# Side-chain replacements in a nanobody against a Vibrio MutT/nudix protein

The target is a MutT/nudix family protein from Vibrio: MKHLSKAIVVQDGKVLVQETVKSSSGAKVIDFPLGRVSDNESATDAARKLIVESDSNNVQHAATFSGVNEKGGRTYYAIFKADAQVKLKLAQSDMPESTRWVAPKDLPLNDFYAEDIDFIKTHLPQYS

The starting binder is a nanobody (VHH) of 112 residues: EVQLVESGGGLVQAGGSLRLSCVASGITVDDELLAWYRQPPGNERDWVATIDDDTTNYADSVKGRFTVSRDNAKNTLYLQMNSLEPEDTATYYCWDKLDKIWGQGTLVTVSS

Structure prediction before any mutation:
């Protein structure tokens, strides 16, 4: 059973996404920054650790949603709003993935994991 | 604390074989999203192979030559490398995507 958390970082009406490699095929896929939820750790805190910023007060948690995942647990979507002009980095500077900012209406839904599409359509527009 | 330790690298002649090991602690390799990456000298890290549950996937450049597997009893991920070529020369890294942990790497040098 695995509980996972994705950091949904919104700044200036855009959300931060990562291009990565799909484990099942090696194909490119679009995802959000992802981490494991450890025992005795909230899903929101697990997601917050994926974000590095110059000032810890510049990223505010707005909401967290979840759904059942294929690992017998839940995937959480923790939404953070970053103030304008804040420089953000992901904690993993060595990652082969690339990052970019995309307005929610422009997200290429066919390139996401299917399980993320409900979150993107149902919840994300309210926070962008 | 999660740690990944690679071993099994070395110098090998072209056409030869090596098996790399990645011993995990603090996690169970059984259900993790684990991968092998490699970094040729002076270049970026490139994806080599992934194992997710029982599903394995390979970069086109290594398909048919490399095989990833795991031994749950030893908590170890393996990369069997056959028909090695000089362009396979690189430092090989084990990667745990969910915990965001790299191993320290093991050097493979393939001489012509």
């Amino acid at each position: 059973m695995k509980h996972l958390s994705k950091a949904i970082v919104v700044q200036d009406g855009k959300v931060l996404v990562q291009e990565t490699v799909k484990s099942s095929s090696g194909a490119k896929v679009i995802d959000f920054p992802l981490g494991r939820v450890s025992d005795n750790e909230s899903a929101t805190d697990a997601a917050r650790k994926l974000i590095v910023e110059s000032d810890s007060n510049n990223v505010q948690h707005a909401a967290t949603f979840s759904g059942v995942n294929e690992k017998g647990g839940r995937t959480y979507y923790a939404i953070f709003k970053a103030d304008a002009q804040v420089k953000l980095k992901l904690a993993q500077s060595d990652m082969p993935e690339s990052t970019r900012w995309v307005a929610p209406k422009d997200l290429p839904l066919n390139d996401f994991y299917a399980e993320d599409i409900d979150f993107i359509k149902t919840h994300l527009p309210q926070y962008s | 604390e999660v740690q990944l330790v690679e071993s099994g690298g070395g110098l090998v002649q072209a056409g030869g074989s090596l098996r790399l090991s990645c011993v995990a602690s603090g996690i169970t390799v059984d259900d993790e999203l684990l991968a092998w990456y490699r970094q040729p000298p002076g270049n970026e890290r490139d994806w080599v192979a992934t194992i997710d549950d029982d599903t394995t996937n390979y970069a086109d450049s290594v398909k048919g030559r490399f095989t990833v597997s795991r031994d749950n009893a030893k908590n170890t991920l393996y990369l069997q490398m056959n028909s090695l070529e000089p362009e396979d020369t690189a430092t090989y890294y084990c990667w745990d995507k969910l915990d965001k942990i790299w191993g320290q790497g093991t050097l493979v040098t393939v001489s012509s």

The site on the target combines strand residues, including Leu4, Thr20, Val21 and Leu34 to Arg36, with loop residues such as Lys2, Ser23 to Ser25, Lys71, Ala91 to Asp94 and Tyr113. Numbering is sequential along each chain and follows no antibody convention.

All structures and effects here are computed predictions, and none has been confirmed by experiment. Each variant is compared with the parent sequence, meaning the best design so far. The first parent is the starting nanobody, which cannot be placed reliably on the target.

## D52E

The CDR2 replacement D52E is computed to be neutral. Glutamate keeps the negative charge and adds one methylene of reach, but neither version has a well-defined position on the target.

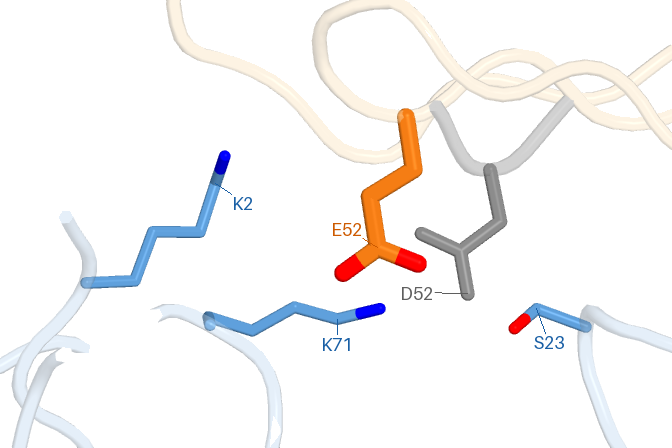
D52E with target Lys2, Ser23 and Lys71, showing the old side chain in gray, the new one in orange and target residues in blue. Here and below, any dashes link polar atoms that lie close in one sampled model; a bond that most other predictions lack is treated as absent in the text.

## T50L

T50L, also in CDR2, is expected to leave affinity about the same. A small hydroxyl-bearing side chain gives way to a larger hydrophobic one, and the binding mode remains unresolved.

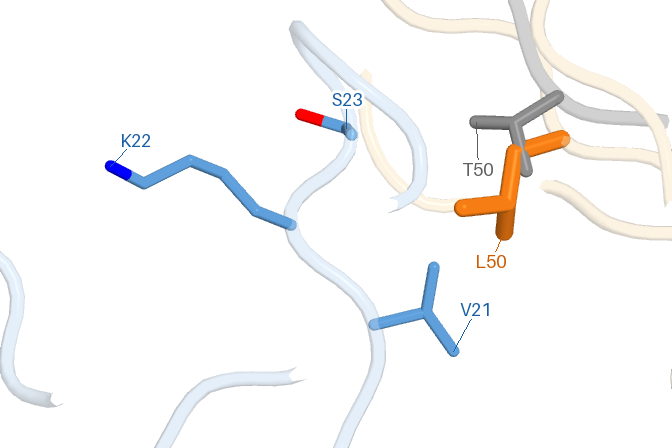
T50L with target Val21, Lys22 and Ser23.

## N57T

No appreciable change in affinity is predicted for N57T. Exchanging this CDR2 amide for a branched alcohol yields no dependable complex, so there are no contacts to compare.

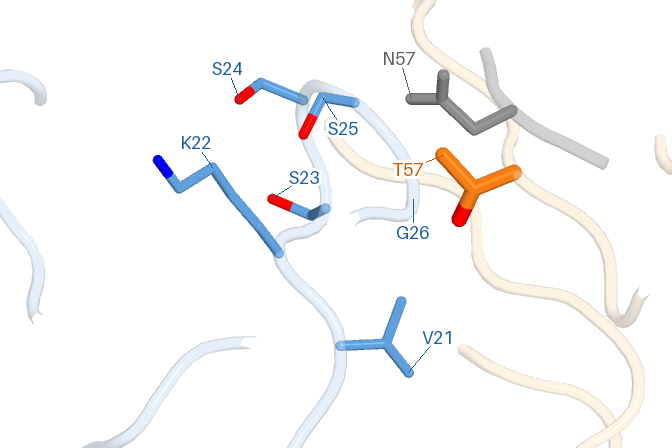
N57T with the target segment from Val21 to Gly26.

## W95L

In CDR3, W95L is computed to be neither favorable nor unfavorable. Leucine is hydrophobic but lacks the broad indole ring, and placement is uncertain with either residue.

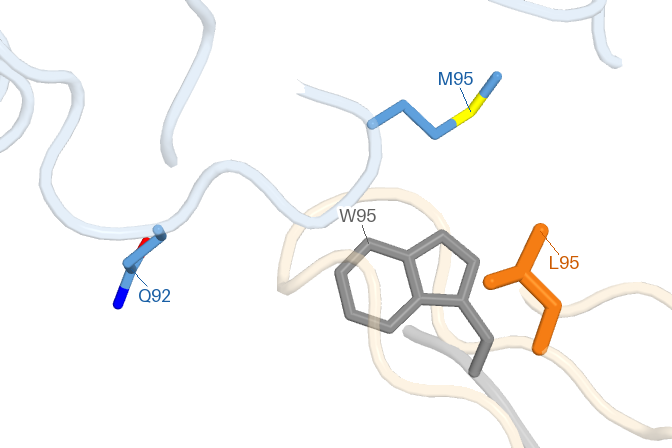
W95L with target Gln92 and Met95.

## T55D

T55D makes little difference to predicted affinity. An extra negative charge in CDR2 does not settle the nanobody on the target.

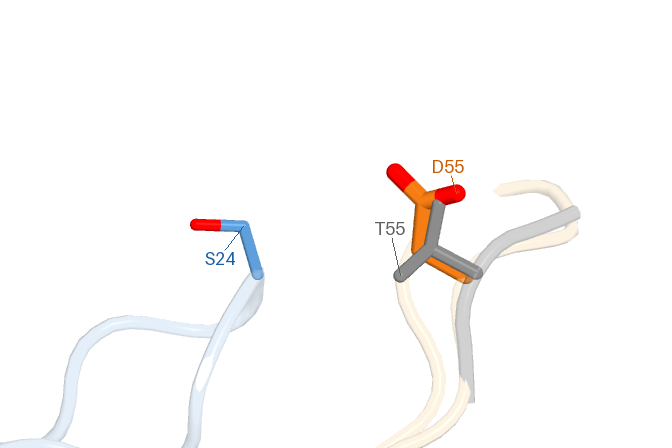
T55D with target Ser24.

## W95N

W95N is also computed to be neutral. It puts a small polar amide in CDR3, but a tie between two poorly placed designs says little about what an interface would need here. The starting nanobody is still the parent sequence.

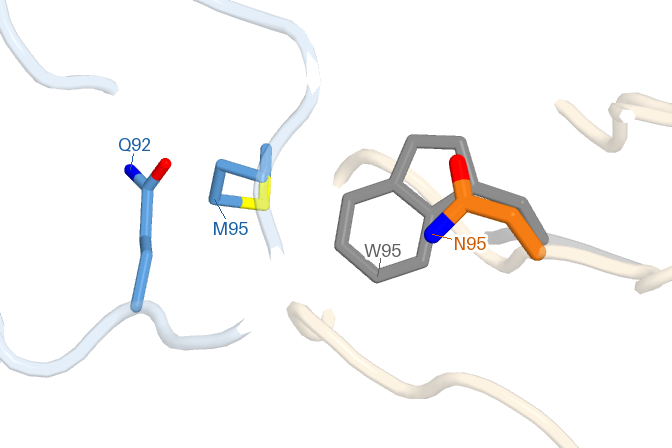
W95N with target Gln92 and Met95.

## D99N

The CDR3 replacement D99N is expected to enhance affinity greatly. A well-defined complex now appears, yet Asn99 makes no consistent contact with the target, so its contacts do not explain the gain. Asparagine is close to aspartate in size but uncharged, and removing the charge may alter the loop's conformation or electrostatics. This variant becomes the parent sequence.

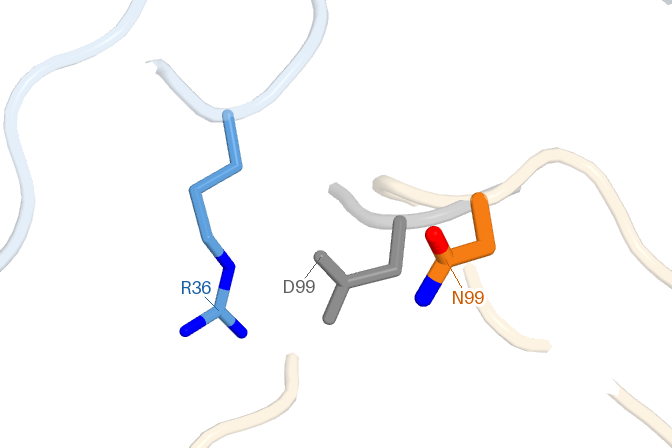
D99N with target Arg36.

## K97Y

K97Y is computed to be strongly unfavorable. In the parent, Lys97 of CDR3 donates a hydrogen bond to the backbone of target Val21 and forms a salt bridge with target Asp94. Tyrosine lacks the flexible chain and positive tip suited to these partners, which probably explains why the variant has no reliable binding mode.

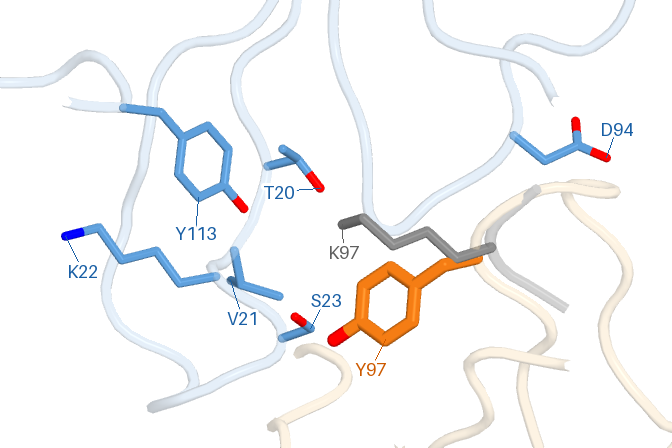
K97Y with target Thr20 to Ser23, Asp94 and Tyr113.

## K97W

K97W is likewise expected to reduce affinity sharply. Tryptophan cannot replace the salt bridge to target Asp94, its rigid ring may fit poorly beside target Val21, and the complex again becomes uncertain. Lys97 stays.

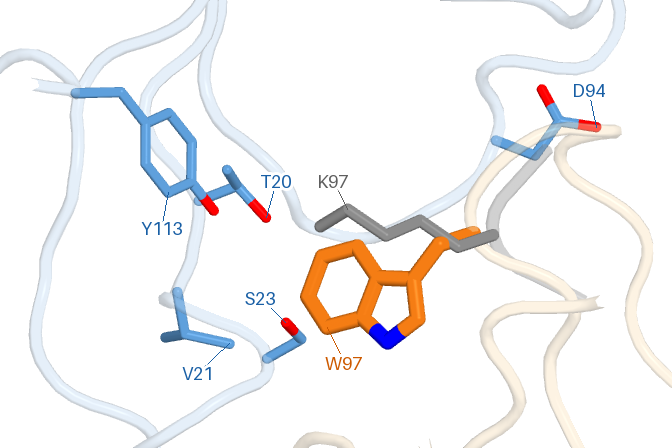
K97W with target Thr20, Val21, Ser23, Asp94 and Tyr113.

## W95F

Predicted affinity is essentially unchanged by W95F. Binder Trp95 lies against target Gln92, Ser93 and Asp94, whereas phenylalanine keeps only the Asp94 contact. The backbone hydrogen bond from binder Lys100 to target Gln92 also disappears. A smaller aromatic ring seems sufficient despite these losses, but it offers no advantage, and the parent keeps Trp95.

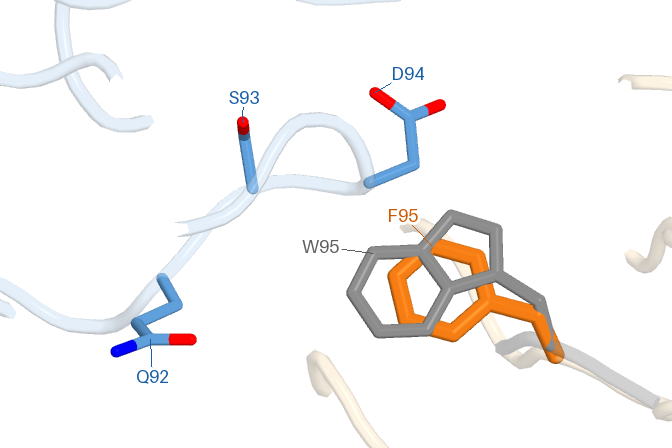
W95F with target Gln92, Ser93 and Asp94.

## D52W

A large reduction in affinity is expected from D52W. Asp52 of CDR2 forms a salt bridge with target Lys71, and with tryptophan the nanobody loses its defined position. Lost charge, added bulk or both could be responsible. D52E preserves the charge, but its parent has no defined interface, so it cannot separate these explanations.

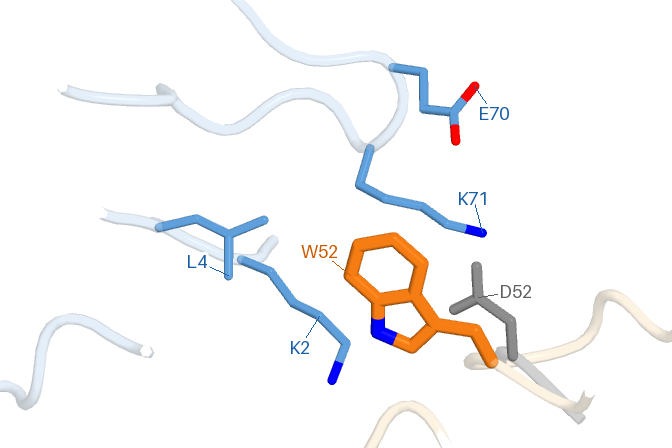
D52W with target Lys2, Leu4, Glu70 and Lys71.

## K100D

The charge reversal K100D is computed to be highly unfavorable. Lys100 of CDR3 hydrogen-bonds to the backbone of target Leu34, rests against target Ala91 and Gln92, and bonds to Gln92 through its own backbone. The variant cannot be placed with confidence. A carboxylate may be poorly tolerated near backbone carbonyls and the acidic target Asp94.

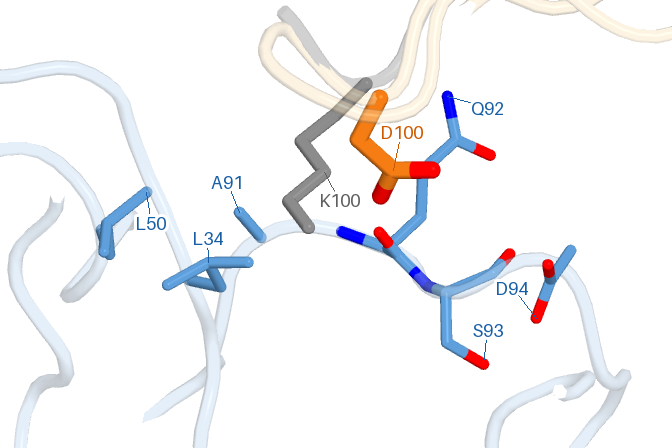
K100D, with the variant laid onto the parent's pose, alongside target Leu34, Leu50 and Ala91 to Asp94.

## L98I

L98I is expected to reduce affinity greatly. Leu98 of CDR3 nestles against target Leu4, Leu34 and Arg36, while its isomer gives no dependable complex. The two are similar in size and hydrophobicity, so shape is the likely cause: isoleucine branches next to the backbone, which may disturb the packing or the loop. The parent sequence still carries only D99N.

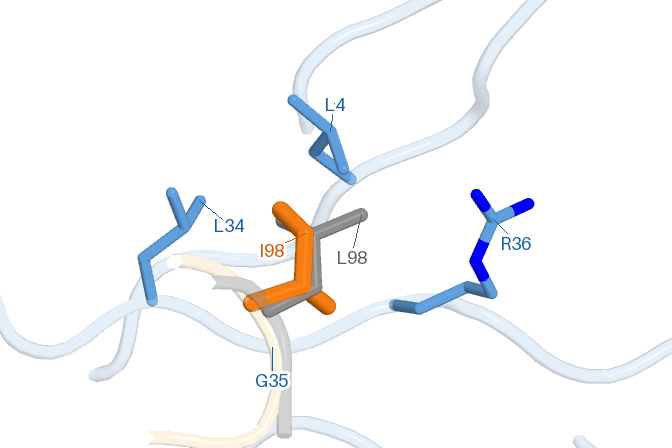
L98I with target Leu4, Leu34, Gly35 and Arg36.

## K100T

K100T is computed to be strongly favorable. Threonine gives up the hydrogen bond to target Leu34 and the packing against target Gln92, but it still touches target Ala91 and keeps the backbone hydrogen bond to Gln92.

Contacts also shift elsewhere. Binder Asp52 now lies against target Ser23, and binder Asn57 gains a hydrogen bond to that serine's backbone. Binder Tyr37, Trp47 and Asn57 lose packing against target Val21, Ser25 and Ser24, respectively, and binder Glu44 comes close to the like-charged target Glu97.

These mixed changes offer no single explanation, although a compact, neutral residue may let the whole nanobody seat better. Since lysine is dispensable, the K100D result probably reflects the aspartate introduced there. K100T joins D99N in the parent sequence.

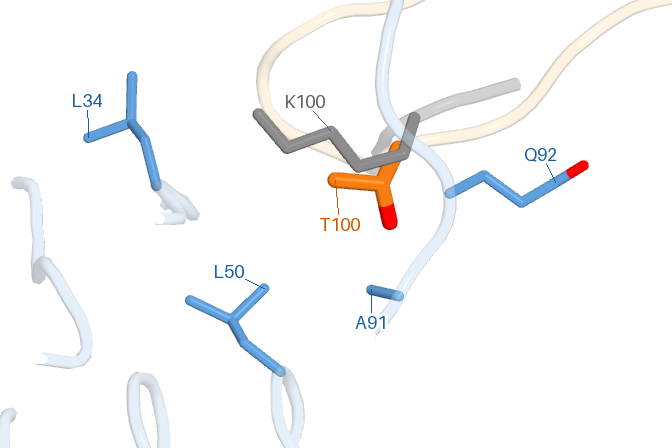
K100T with target Leu34, Leu50, Ala91 and Gln92.

## L98F

L98F is expected to have little effect on affinity. In this parent, Leu98 contacts target Lys2, Leu4 and Arg36 and shares a main-chain hydrogen bond with Arg36. Phenylalanine preserves all of these and also reaches target Leu34.

Elsewhere, target Ser23 gains packing from binder Leu33 and a hydrogen bond from binder Asp52. However, binder Asp31 loses its salt bridges to target Lys2 and Arg36, and binder Lys97 no longer packs against target Thr20. The gains and losses appear to cancel, and Leu98 is retained.

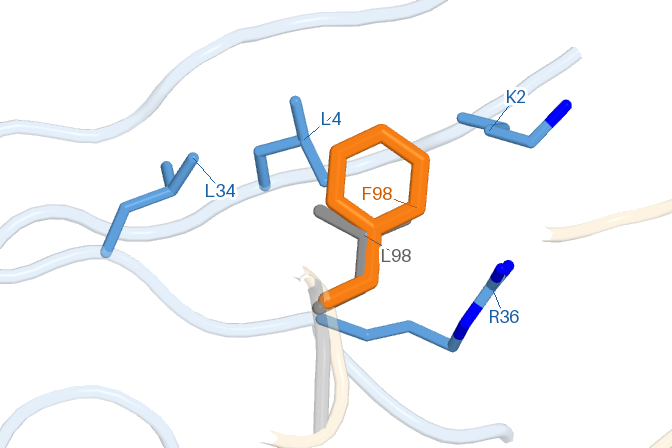
L98F with target Lys2, Leu4, Leu34 and Arg36.

## K97I

With K97I, affinity is expected to fall steeply. Lys97 now lies along target Thr20 and hydrogen-bonds to target Thr20, Tyr113 and the Val21 backbone. An isoleucine side chain can make none of these bonds, and the binding mode becomes uncertain. Together with the aromatic replacements, this suggests that the site needs lysine's reach and charged amino group.

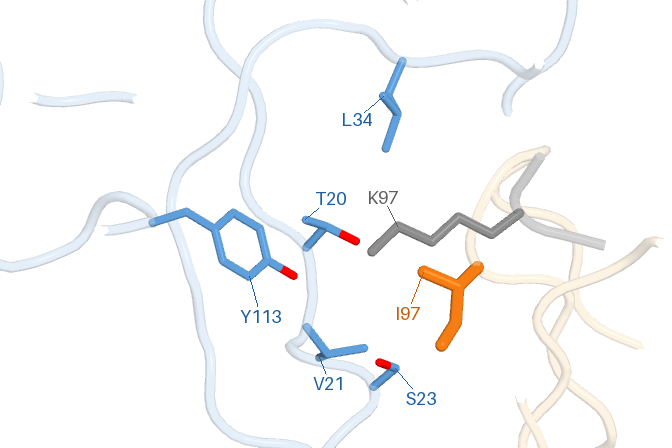
K97I with target Thr20, Val21, Ser23, Leu34 and Tyr113.

## W95S

W95S is computed to be very unfavorable and is not carried forward. Trp95 covers target Gln92 to Asp94, whereas serine leaves no well-defined complex, probably because it offers too little packing surface. The neutral W95L and W95N results do not conflict with this, since their parent has no defined interface to lose.

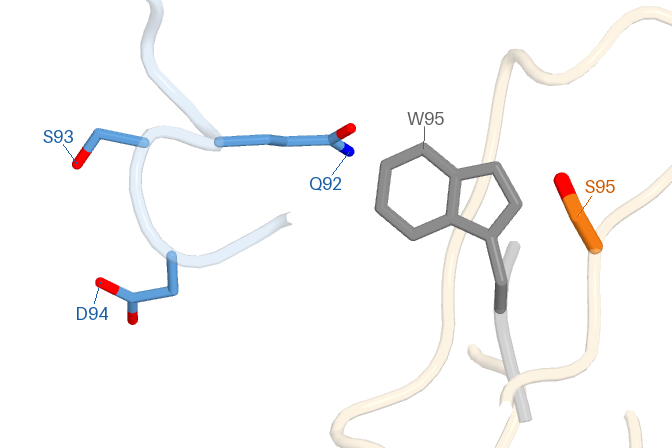
W95S with target Gln92, Ser93 and Asp94.

## The design with D99N and K100T

The best design overall carries D99N and K100T: EVQLVESGGGLVQAGGSLRLSCVASGITVDDELLAWYRQPPGNERDWVATIDDDTTNYADSVKGRFTVSRDNAKNTLYLQMNSLEPEDTATYYCWDKLNTIWGQGTLVTVSS

Its interface is predicted with confidence, and its affinity is expected to be far higher than that of the starting nanobody.

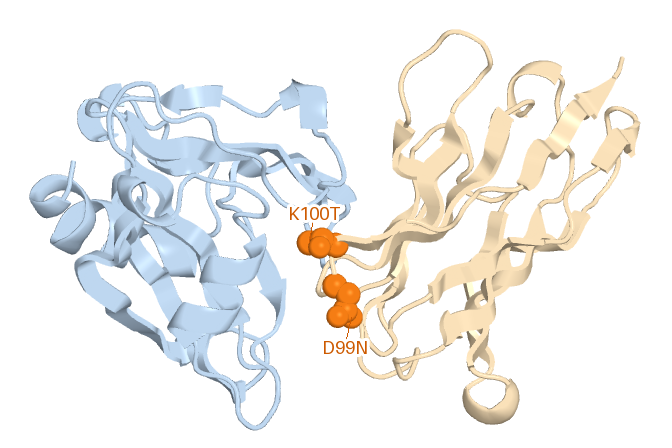
The whole final complex, with the target in pale blue, the binder in pale orange and the side chains of Asn99 and Thr100 as orange spheres.

## What this target wants from a binder

The predictions favor an interface centered on CDR3. Position 95 suits an aromatic ring, tryptophan or phenylalanine, against the target loop around Asp94. Position 97 calls for lysine to reach target Thr20, Val21 and Tyr113. Position 98 takes leucine or phenylalanine against target Lys2, Leu4 and Arg36. Neutral polar residues are favored next along the loop, with asparagine at 99 and threonine at 100.

Outside CDR3, aspartate is favored over tryptophan at position 52, opposite target Lys71. In the modelled complex, binder Asn57 hydrogen-bonds to the backbone of target Ser23 and Ser24, while Asp31 and Glu32 of CDR1 pair with target Arg36. Framework Tyr37 and Trp102 meet target Asp94, and framework Trp47 lies against target Val21 and Gly26. These CDR1 and framework residues are never replaced, so their roles are inferred from contacts alone.

The predictions argue against aspartate at 99 or 100, aromatic residues or isoleucine at 97, isoleucine at 98, serine at 95 and tryptophan at 52.